Nanobody mutations against a DUF2490 domain-containing protein

Target, a DUF2490 domain-containing protein from unclassified Flavobacteriales: MKVNRNLLFILILLPFFCNSQVVSDAKLRAGATINKKLGDFEISLSPELRFDENISHLNKFYIEIGGKYKIIKGLSAKLNYRFDRNNDYETQNYDLNHRIDIGVSYKYKIQKFQIGVRTKIQSKTEQSRQSNPTFSRNKFSVRYKLNSSISPYTAYEFYYQFNDRQIINRNRFYLGIKLKVNSNSSIKGYYLYENKFNVINPKHNHIWAINYSIDI

Starting nanobody: QVQLQESGGGLVQAGGSLRLSCAASGTISSSYDTGWYRQAPGKERELVASIDQNGQKEYADSVKGRFTISRDNAKNTVYLQMNSLKPEDTAVYYCAVLVPSKEFIFQAHFYWGQGTQVTVSS

Here is the predicted structure of the unmutated complex.
């Protein structure tokens, strides 16, 4: 029996309709990624700026270093380390944080579609906090190759928190476009709806992002 | 099953201070989100301050710099220190705890105290 395409889209859209008592915030992310392939390994360097308060305030900036290993066609593992400075509204200073994540992804092409699944475990060290929040982040994506240069995509991601909570408490819906600029570079622009739920202060966020990626 | 009992409310002059306490009859661990909400007459209940499982604190804009939330896990107690009180802080203050359901990973339950009245006179 074939999976109903309309039902799949409905399931992806469900998180947008769940909540009437949340605080909204609009945010912008602007970043770049530099990649270098070394055989079956790929090393990356990714700086990013993040703005909040309706794009009026720099909330976070970071540098992320990553390593990706191609296990087999379509299947890869990735390890990332992130060094970030994050605004602390209580002290009005930027806190220093470290993040490590490790994950696996699988991509499968069928005609003009690329279906992707990615799961990763993420932990962040915060000097001013009692514990290191640890999440499983599980993402399902579909990309459509409209032509050789333009690929719209959508994705859904949910977070499972491990620390004594053991609950799903965040999801994200992505809608974006990947534009190939030349053989070595691309630009990705997307909108991200983030819903934080099963938390004492529920929120949803509207995040706009642009990322420039280059292979060297 | 968590039952919450607030204390420390009362009448105070503007500019004064109060400290609210919330004692739990069950276990309030560092793994639970806890917080204080308030509700003034004719208004919706609003978050005042919260502290999550990681110790991260959040405050309503109207109380930033004046209120401080803290948690004593050994005593199963959450505190709200309220300084520089204003008449607009007059409300019933509720302690809240969010407890994840062990049966359903998509569900958590709010538990509320009975509330304690804070009145700030001019």
């Amino acid at each position: 029996m074939k999976v109903n395409r309309n039902l799949l889209f409905i399931l992806i859209l469900l998180p947008f309709f769940c909540n009437s008592q949340v605080v909204s915030d609009a945010k912008l992310r602007a970043g770049a990624t530099i990649n270098k392939k070394l055989g079956d390994f790929e090393i990356s360097l990714s700086p990013e700026l993040r703005f909040d308060e309706n794009i009026s305030h720099l909330n976070k900036f970071y540098i992320e270093i990553g390593g990706k290993y191609k296990i087999i066609k379509g299947l890869s593992a990735k390890l990332n380390y992130r060094f970030d400075r994050n605004n602390d509204y209580e002290t009005q200073n930027y806190d220093l944080n470290h993040r490590i994540d490790i994950g696996v992804s699988y991509k499968y092409k069928i005609q003009k579609f690329q279906i992707g699944v990615r799961t990763k475990i993420q932990s962040k060290t915060e000097q001013s906090r009692q514990s290191n929040p640890t999440f499983s982040r599980n993402k399902f994506s579909v990309r459509y190759k409209l032509n050789s240069s333009i690929s719209p995509y959508t994705a859904y991601e949910f977070y499972y928190q491990f620390n004594d909570r053991q609950i799903i408490n965040r999801n994200r819906f992505y809608l974006g476009i990947k534009l190939k600029v030349n053989s070595n570079s691309s630009i990705k622009g997307y909108y991200l709806y983030e819903n934080k739920f099963n938390v004492i202060n529920p929120k949803h966020n509207h995040i706009w992002a642009i990322n420039y990626s280059i292979d060297i | 099953q968590v039952q919450l009992q607030e204390s420390g409310g009362g009448l105070v002059q503007a500019g004064g201070s109060l400290r609210l306490s919330c004692a739990a009859s069950g276990t309030i661990s560092s793994s639970y989100d806890t917080g204080w909400y308030r509700q003034a007459p004719g208004k919706e209940r609003e978050l005042v301050a919260s502290i999550d499982q990681n110790g991260q604190k959040e405050y309503a804009d109207s109380v930033k710099g004046r209120f401080t939330i803290s948690r004593d896990n050994a005593k199963n107690t959450v505190y709200l220190q309220m300084n520089s009180l204003k008449p607009e802080d007059t409300a019933v203050y509720y302690c809240a705890v969010l407890v994840p359901s062990k049966e359903f990973i998509f569900q958590a339950h709010f538990y509320w105290g009975q509330g304690t009245q804070v009145t700030v006179s001019s």

The site included three stretches of the target: a polar patch around R129, a loop and strand from D164 to I168, and the loop from N198 to P202. Target I200 was surrounded by binder D33, Y37, S50, L98 and F110, while CDR3 reached across to target I167 and I168.

All structures and outcomes were computed rather than measured, with each effect judged by comparing predicted interfaces. Numbering is sequential along each chain, not an antibody scheme. All mutations were in the binder, and each mutant was built from and compared with the working design, the best up to that point.

Q56Y/V99D/F110H changed Q56, which lay against target R129, V99, which had no steady contact, and F110, which touched target I200. The model predicted impaired binding. It could not place the mutant reliably, so contacts offered no explanation.

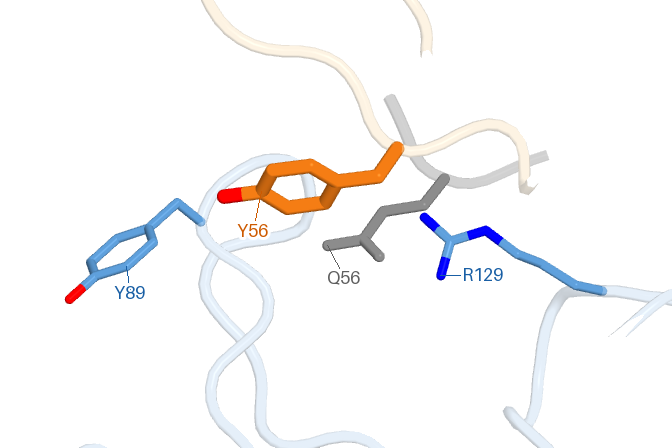
Q56Y near target Y89 and R129, with the old side chain gray, the new one orange and target residues blue. Throughout, dashed lines are the polar contacts of just the one model drawn; some don't hold up in repeat predictions, and the text doesn't count them.

A108T replaced a CDR3 alanine resting on target N198. With it, the binder was predicted to grip the target worse. No dependable pose emerged, but the branched threonine may have been too bulky for a spot that suited a methyl group.

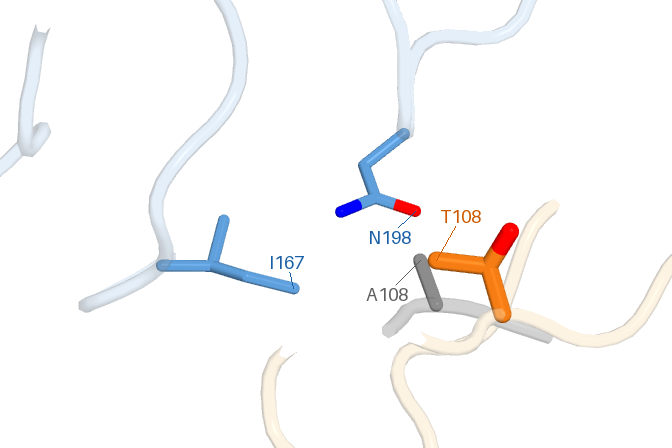
A108T beside target I167 and N198.

S30R/D33E/L98F altered S30, which had no regular partner, D33, which formed a salt bridge with target R165 and touched I200, and L98, which lay along target N198, V199 and I200. The computed interface was worse than the working design's. The binder's position was uncertain, and no single mutation could be blamed.

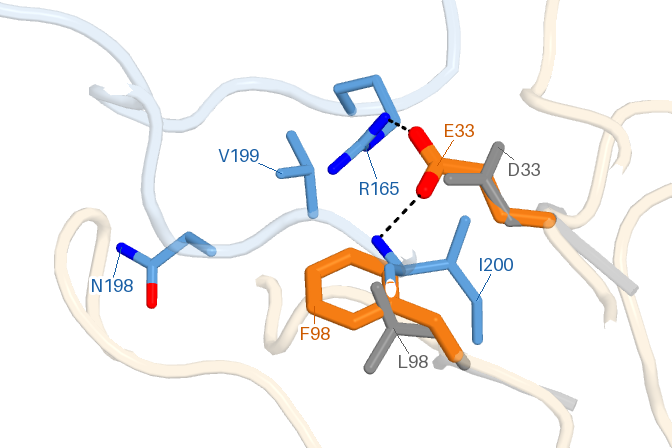
L98F and D33E with target R165, N198, V199 and I200.

G35K/I105L/F110L changed G35, which grazed target I200, F110, which leaned on it, and I105, which met target I168 through packing and a backbone hydrogen bond. The mutant was predicted to underperform the working design by a wide margin. It had no settled pose. A long, charged lysine near a hydrophobic residue was a plausible but untested cause.

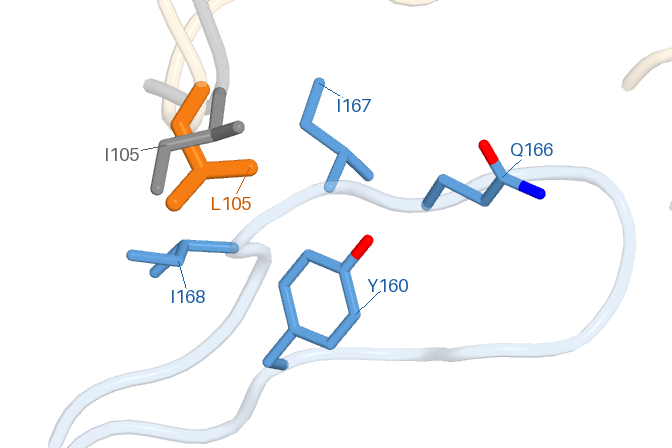
I105L overlaid on the working design's pose, with target Y160, Q166, I167 and I168.

P100Y replaced a CDR3 proline that sat against target R165 and I167. Carrying it, the nanobody was expected to be a far stronger binder, and it became the working design. Y100 kept both contacts and added hydrogen bonds to target R165 and the N198 backbone. Elsewhere, binder S31 and Q53 gained hydrogen bonds to the target D164 backbone, and binder D52 formed a salt bridge with target R165. Binder Q53 and N54 stopped resting on target R165 and P133, respectively. Tyrosine probably suited this spot because it combines a broad ring with hydrogen bonding, letting one residue engage both target loops.

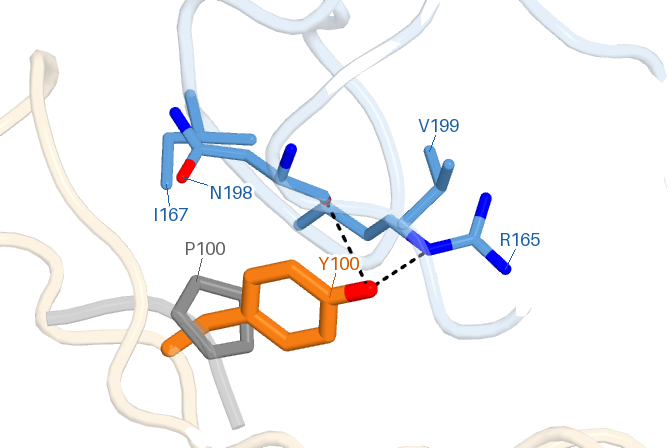
P100Y among target R165, I167, N198 and V199.

Q56N/Y100M/I105L replaced that tyrosine, along with Q56 on target R129 and I105, now against target Y160 and I168. Modelling indicated impaired binding. N56 added a hydrogen bond to the target Q130 backbone, but M100 kept only the tyrosine's packing, L105 had no lasting contact, and binder S31 lost its bond to target D164. The losses likely outweighed the gain.

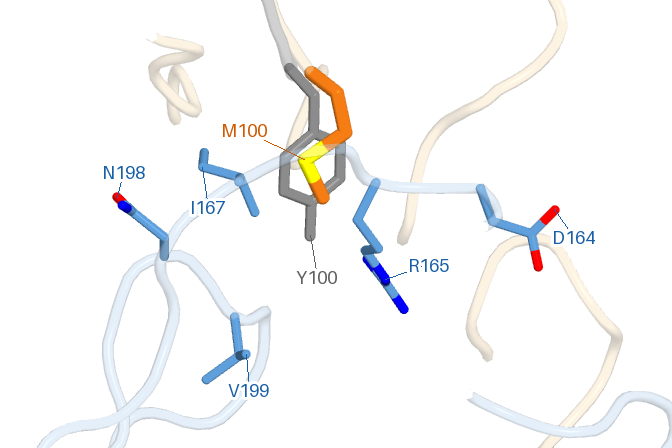
Y100M with target D164, R165, I167, N198 and V199.

Q56E/L98F/F106Y changed Q56 on target R129, L98 along target N198 to I200, and F106, which touched target I168 and bonded through its backbone to target N198. The predicted grip was far worse, and the binder could not be placed with confidence. Both mutants containing L98F had fared poorly, suggesting crowding there without proving it.

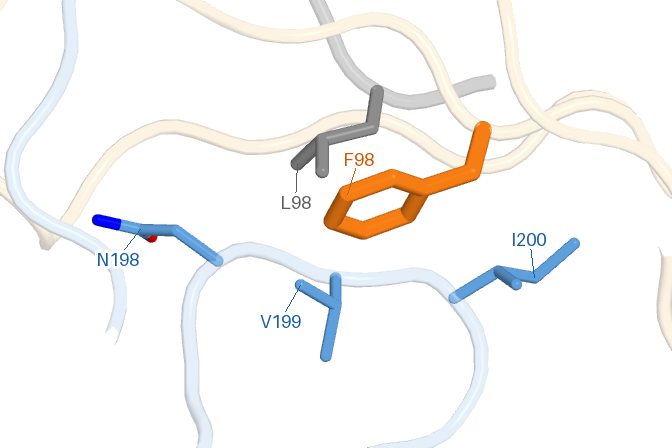
L98F beside target N198, V199 and I200.

S31R/N54T/Q56Y altered two hydrogen-bond partners of target D164, S31 in CDR1 and N54 in CDR2, plus Q56 on target R129. The computed interface was about equal to that of the working design, which was retained. R31 rested on target D164 without the hydrogen bond, T54 only brushed target Q130 and S131, and Y56 stayed on R129. Packing by the larger side chains may have offset the lost bonds.

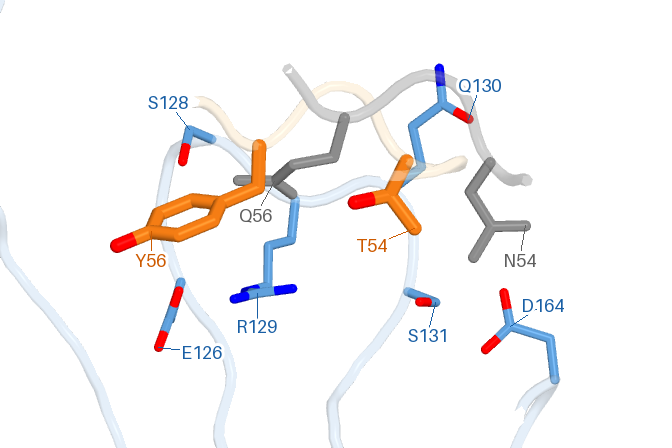
N54T and Q56Y with target S128, R129, Q130, S131 and D164.

G55R/L98M/Y100K changed G55, which had no stable contact, L98 along target N198 to I200, and Y100 between target R165, I167 and N198. In the prediction, this mutant fell far short of the working design and had no reliable pose. Putting a positive lysine near target R165 in place of the ring may have contributed.

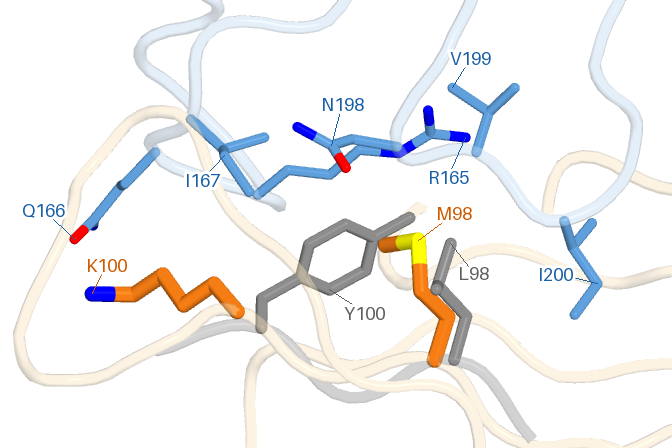
Y100K and L98M with target R165, I167, N198 and I200.

F106Y added a hydroxyl to the CDR3 ring lying on target I168. The result was expected to be a weaker binder. Y106 still touched I168 but lost the backbone hydrogen bond to target N198, while binder L98 and I105 lost their packing against target N198 and I168, respectively. Accommodating the hydroxyl apparently shifted the loop.

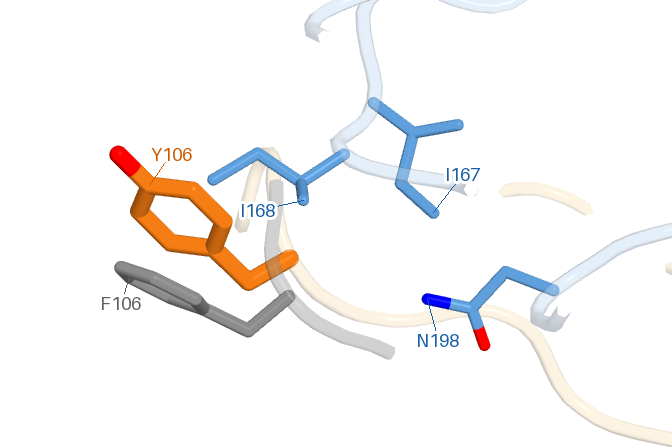
F106Y near target I167, I168 and N198.

Y100Q changed only the tyrosine spanning target R165, I167 and N198. The model predicted greatly impaired binding. Q100 touched just I167. Binder F110 picked up target P202, but the links from binder S31 to target D164 and from binder D52 to target R165 disappeared. Both had arrived with the tyrosine, suggesting that it organized the neighboring interface in a way flexible glutamine could not.

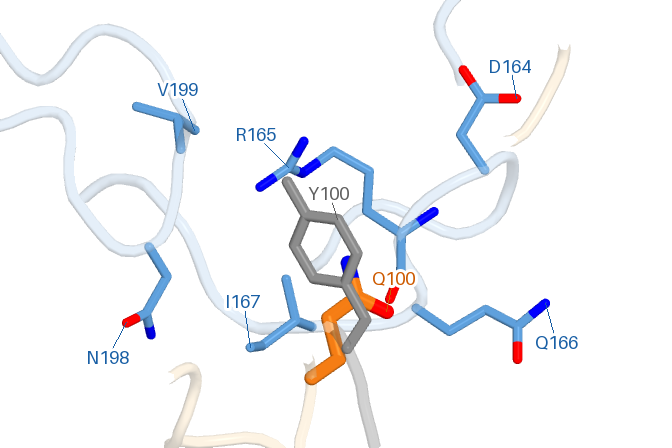
Y100Q with target D164, R165, I167 and N198.

S31R/Q56Y/L98V changed S31, bonded to the target D164 backbone, Q56 on target R129, and L98 along target N198 to I200. This binder was predicted to grip better and became the working design. R31 bonded to the backbones of target D164 and R165, and Y56 covered target S128 and R129. V98 touched only target I200, which binder F110 no longer contacted. Arginine's reach may have helped, but S31R/Q56Y had brought no gain alongside N54T, so keeping N54 or shrinking L98 probably mattered too.

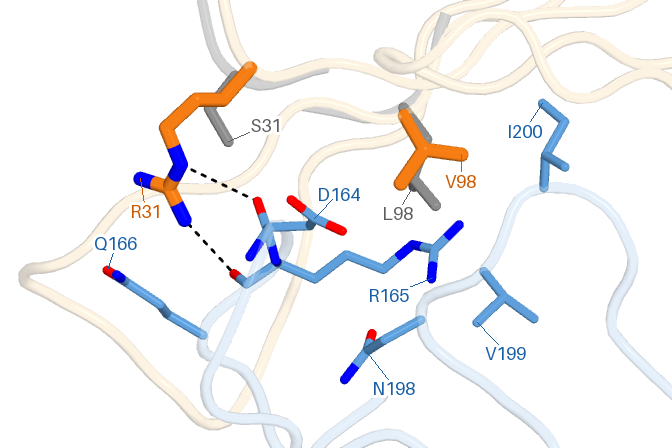
L98V and S31R with target D164, R165, N198 and I200.

Y56F/Y100T/A108L altered Y56 on target S128 and R129, Y100 across target R165, I167 and N198, and A108, which touched N198 and bonded to it through its backbone. The computed interface was far worse than the working design's, with no trustworthy pose. This agreed with the earlier single mutants that removed the ring at 100 or added bulk at 108.

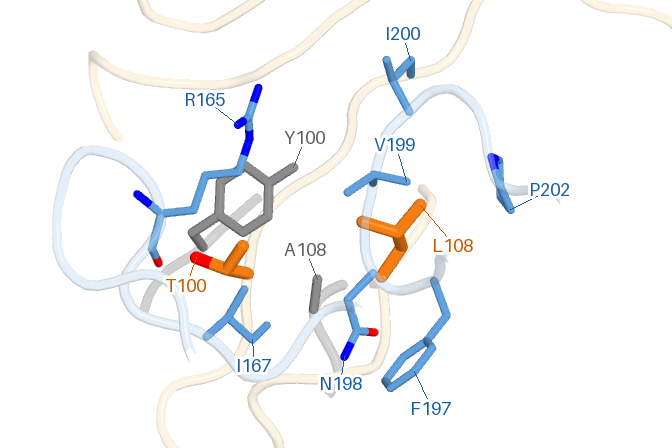
Y100T and A108L overlaid on the working design's pose, with target R165, I167, N198 and I200.

D33E/D52Y/Q53L changed D33, which paired with target R165 and touched I200, D52, now only skimming R165, and Q53, which lay on target D164 and bonded to its backbone. The mutant was predicted to outbind the working design and replaced it. E33 kept the aspartate's contacts and added a hydrogen bond to the target I200 backbone. Y52 settled against I200 and L53 against target D164 and R165, although binder positions 53 and 54 lost their bonds to D164. Fuller burial of I200 was a possible reason, but the three contributions were not separated.

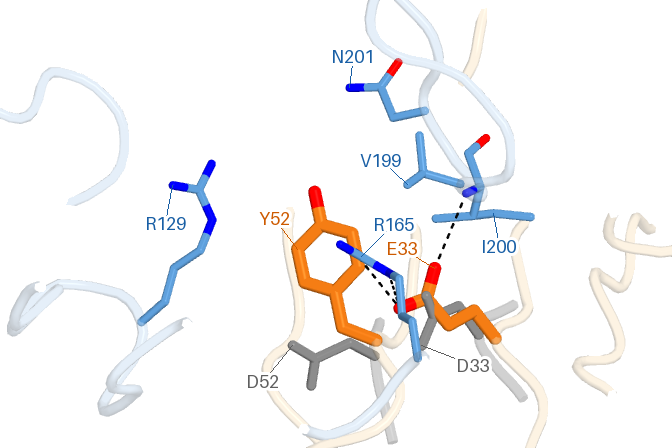
D33E and D52Y with target R129, R165, V199, I200 and N201.

T34A/V99D/Q107H changed T34, which grazed target I200, V99, which lacked a steady partner, and Q107, which brushed target I167 and N198. Expected binding was about the same, and the working design was kept. The new residues were equally peripheral, which probably explained the tolerance, though binder E33 lost its hydrogen bond to target I200.

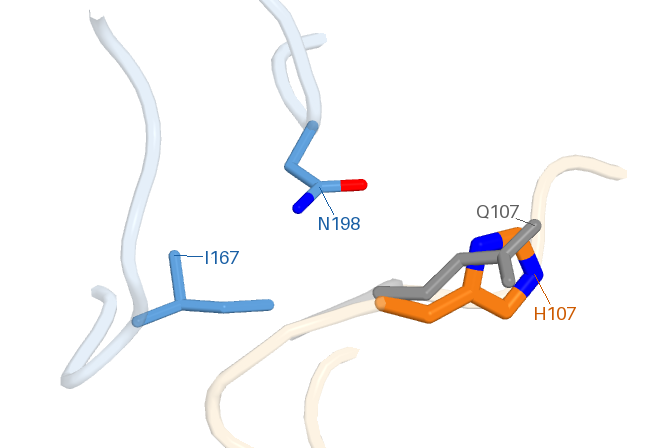
Q107H beside target I167 and N198.

The best design carried S31R/D33E/D52Y/Q53L/Q56Y/L98V/P100Y. Its interface was modelled with confidence, and it was predicted to bind far better than the starting nanobody.

Final sequence: QVQLQESGGGLVQAGGSLRLSCAASGTISSRYETGWYRQAPGKERELVASIYLNGYKEYADSVKGRFTISRDNAKNTVYLQMNSLKPEDTAVYYCAVVVYSKEFIFQAHFYWGQGTQVTVSS

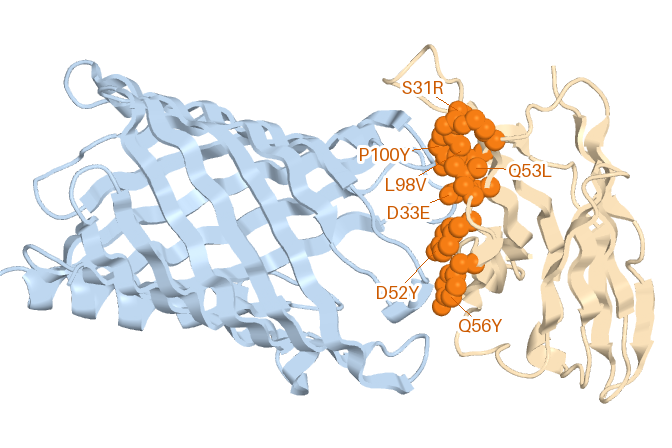
The final complex, with the target pale blue, the binder pale orange and the side chains that differ from the start as orange spheres.

Above all, the predictions favored tyrosine at binder position 100, linking target R165, I167 and N198. It was the only gain traced to a single mutation. They also favored enclosing target I200 with binder Y37, S50, an aromatic at 52 and an aliphatic residue at 98, with an acid at 33 paired to target R165. Binder R31 and L53 against target D164 and R165, and binder Y56 against target R129, were supported only in combinations. In CDR3, the predictions favored keeping I105 and F106 on target I168 and a small alanine at 108 against target N198. They argued against replacing binder Y100, adding a hydroxyl to F106 or enlarging A108 and, less certainly, against phenylalanine at 98 or leucine at 105.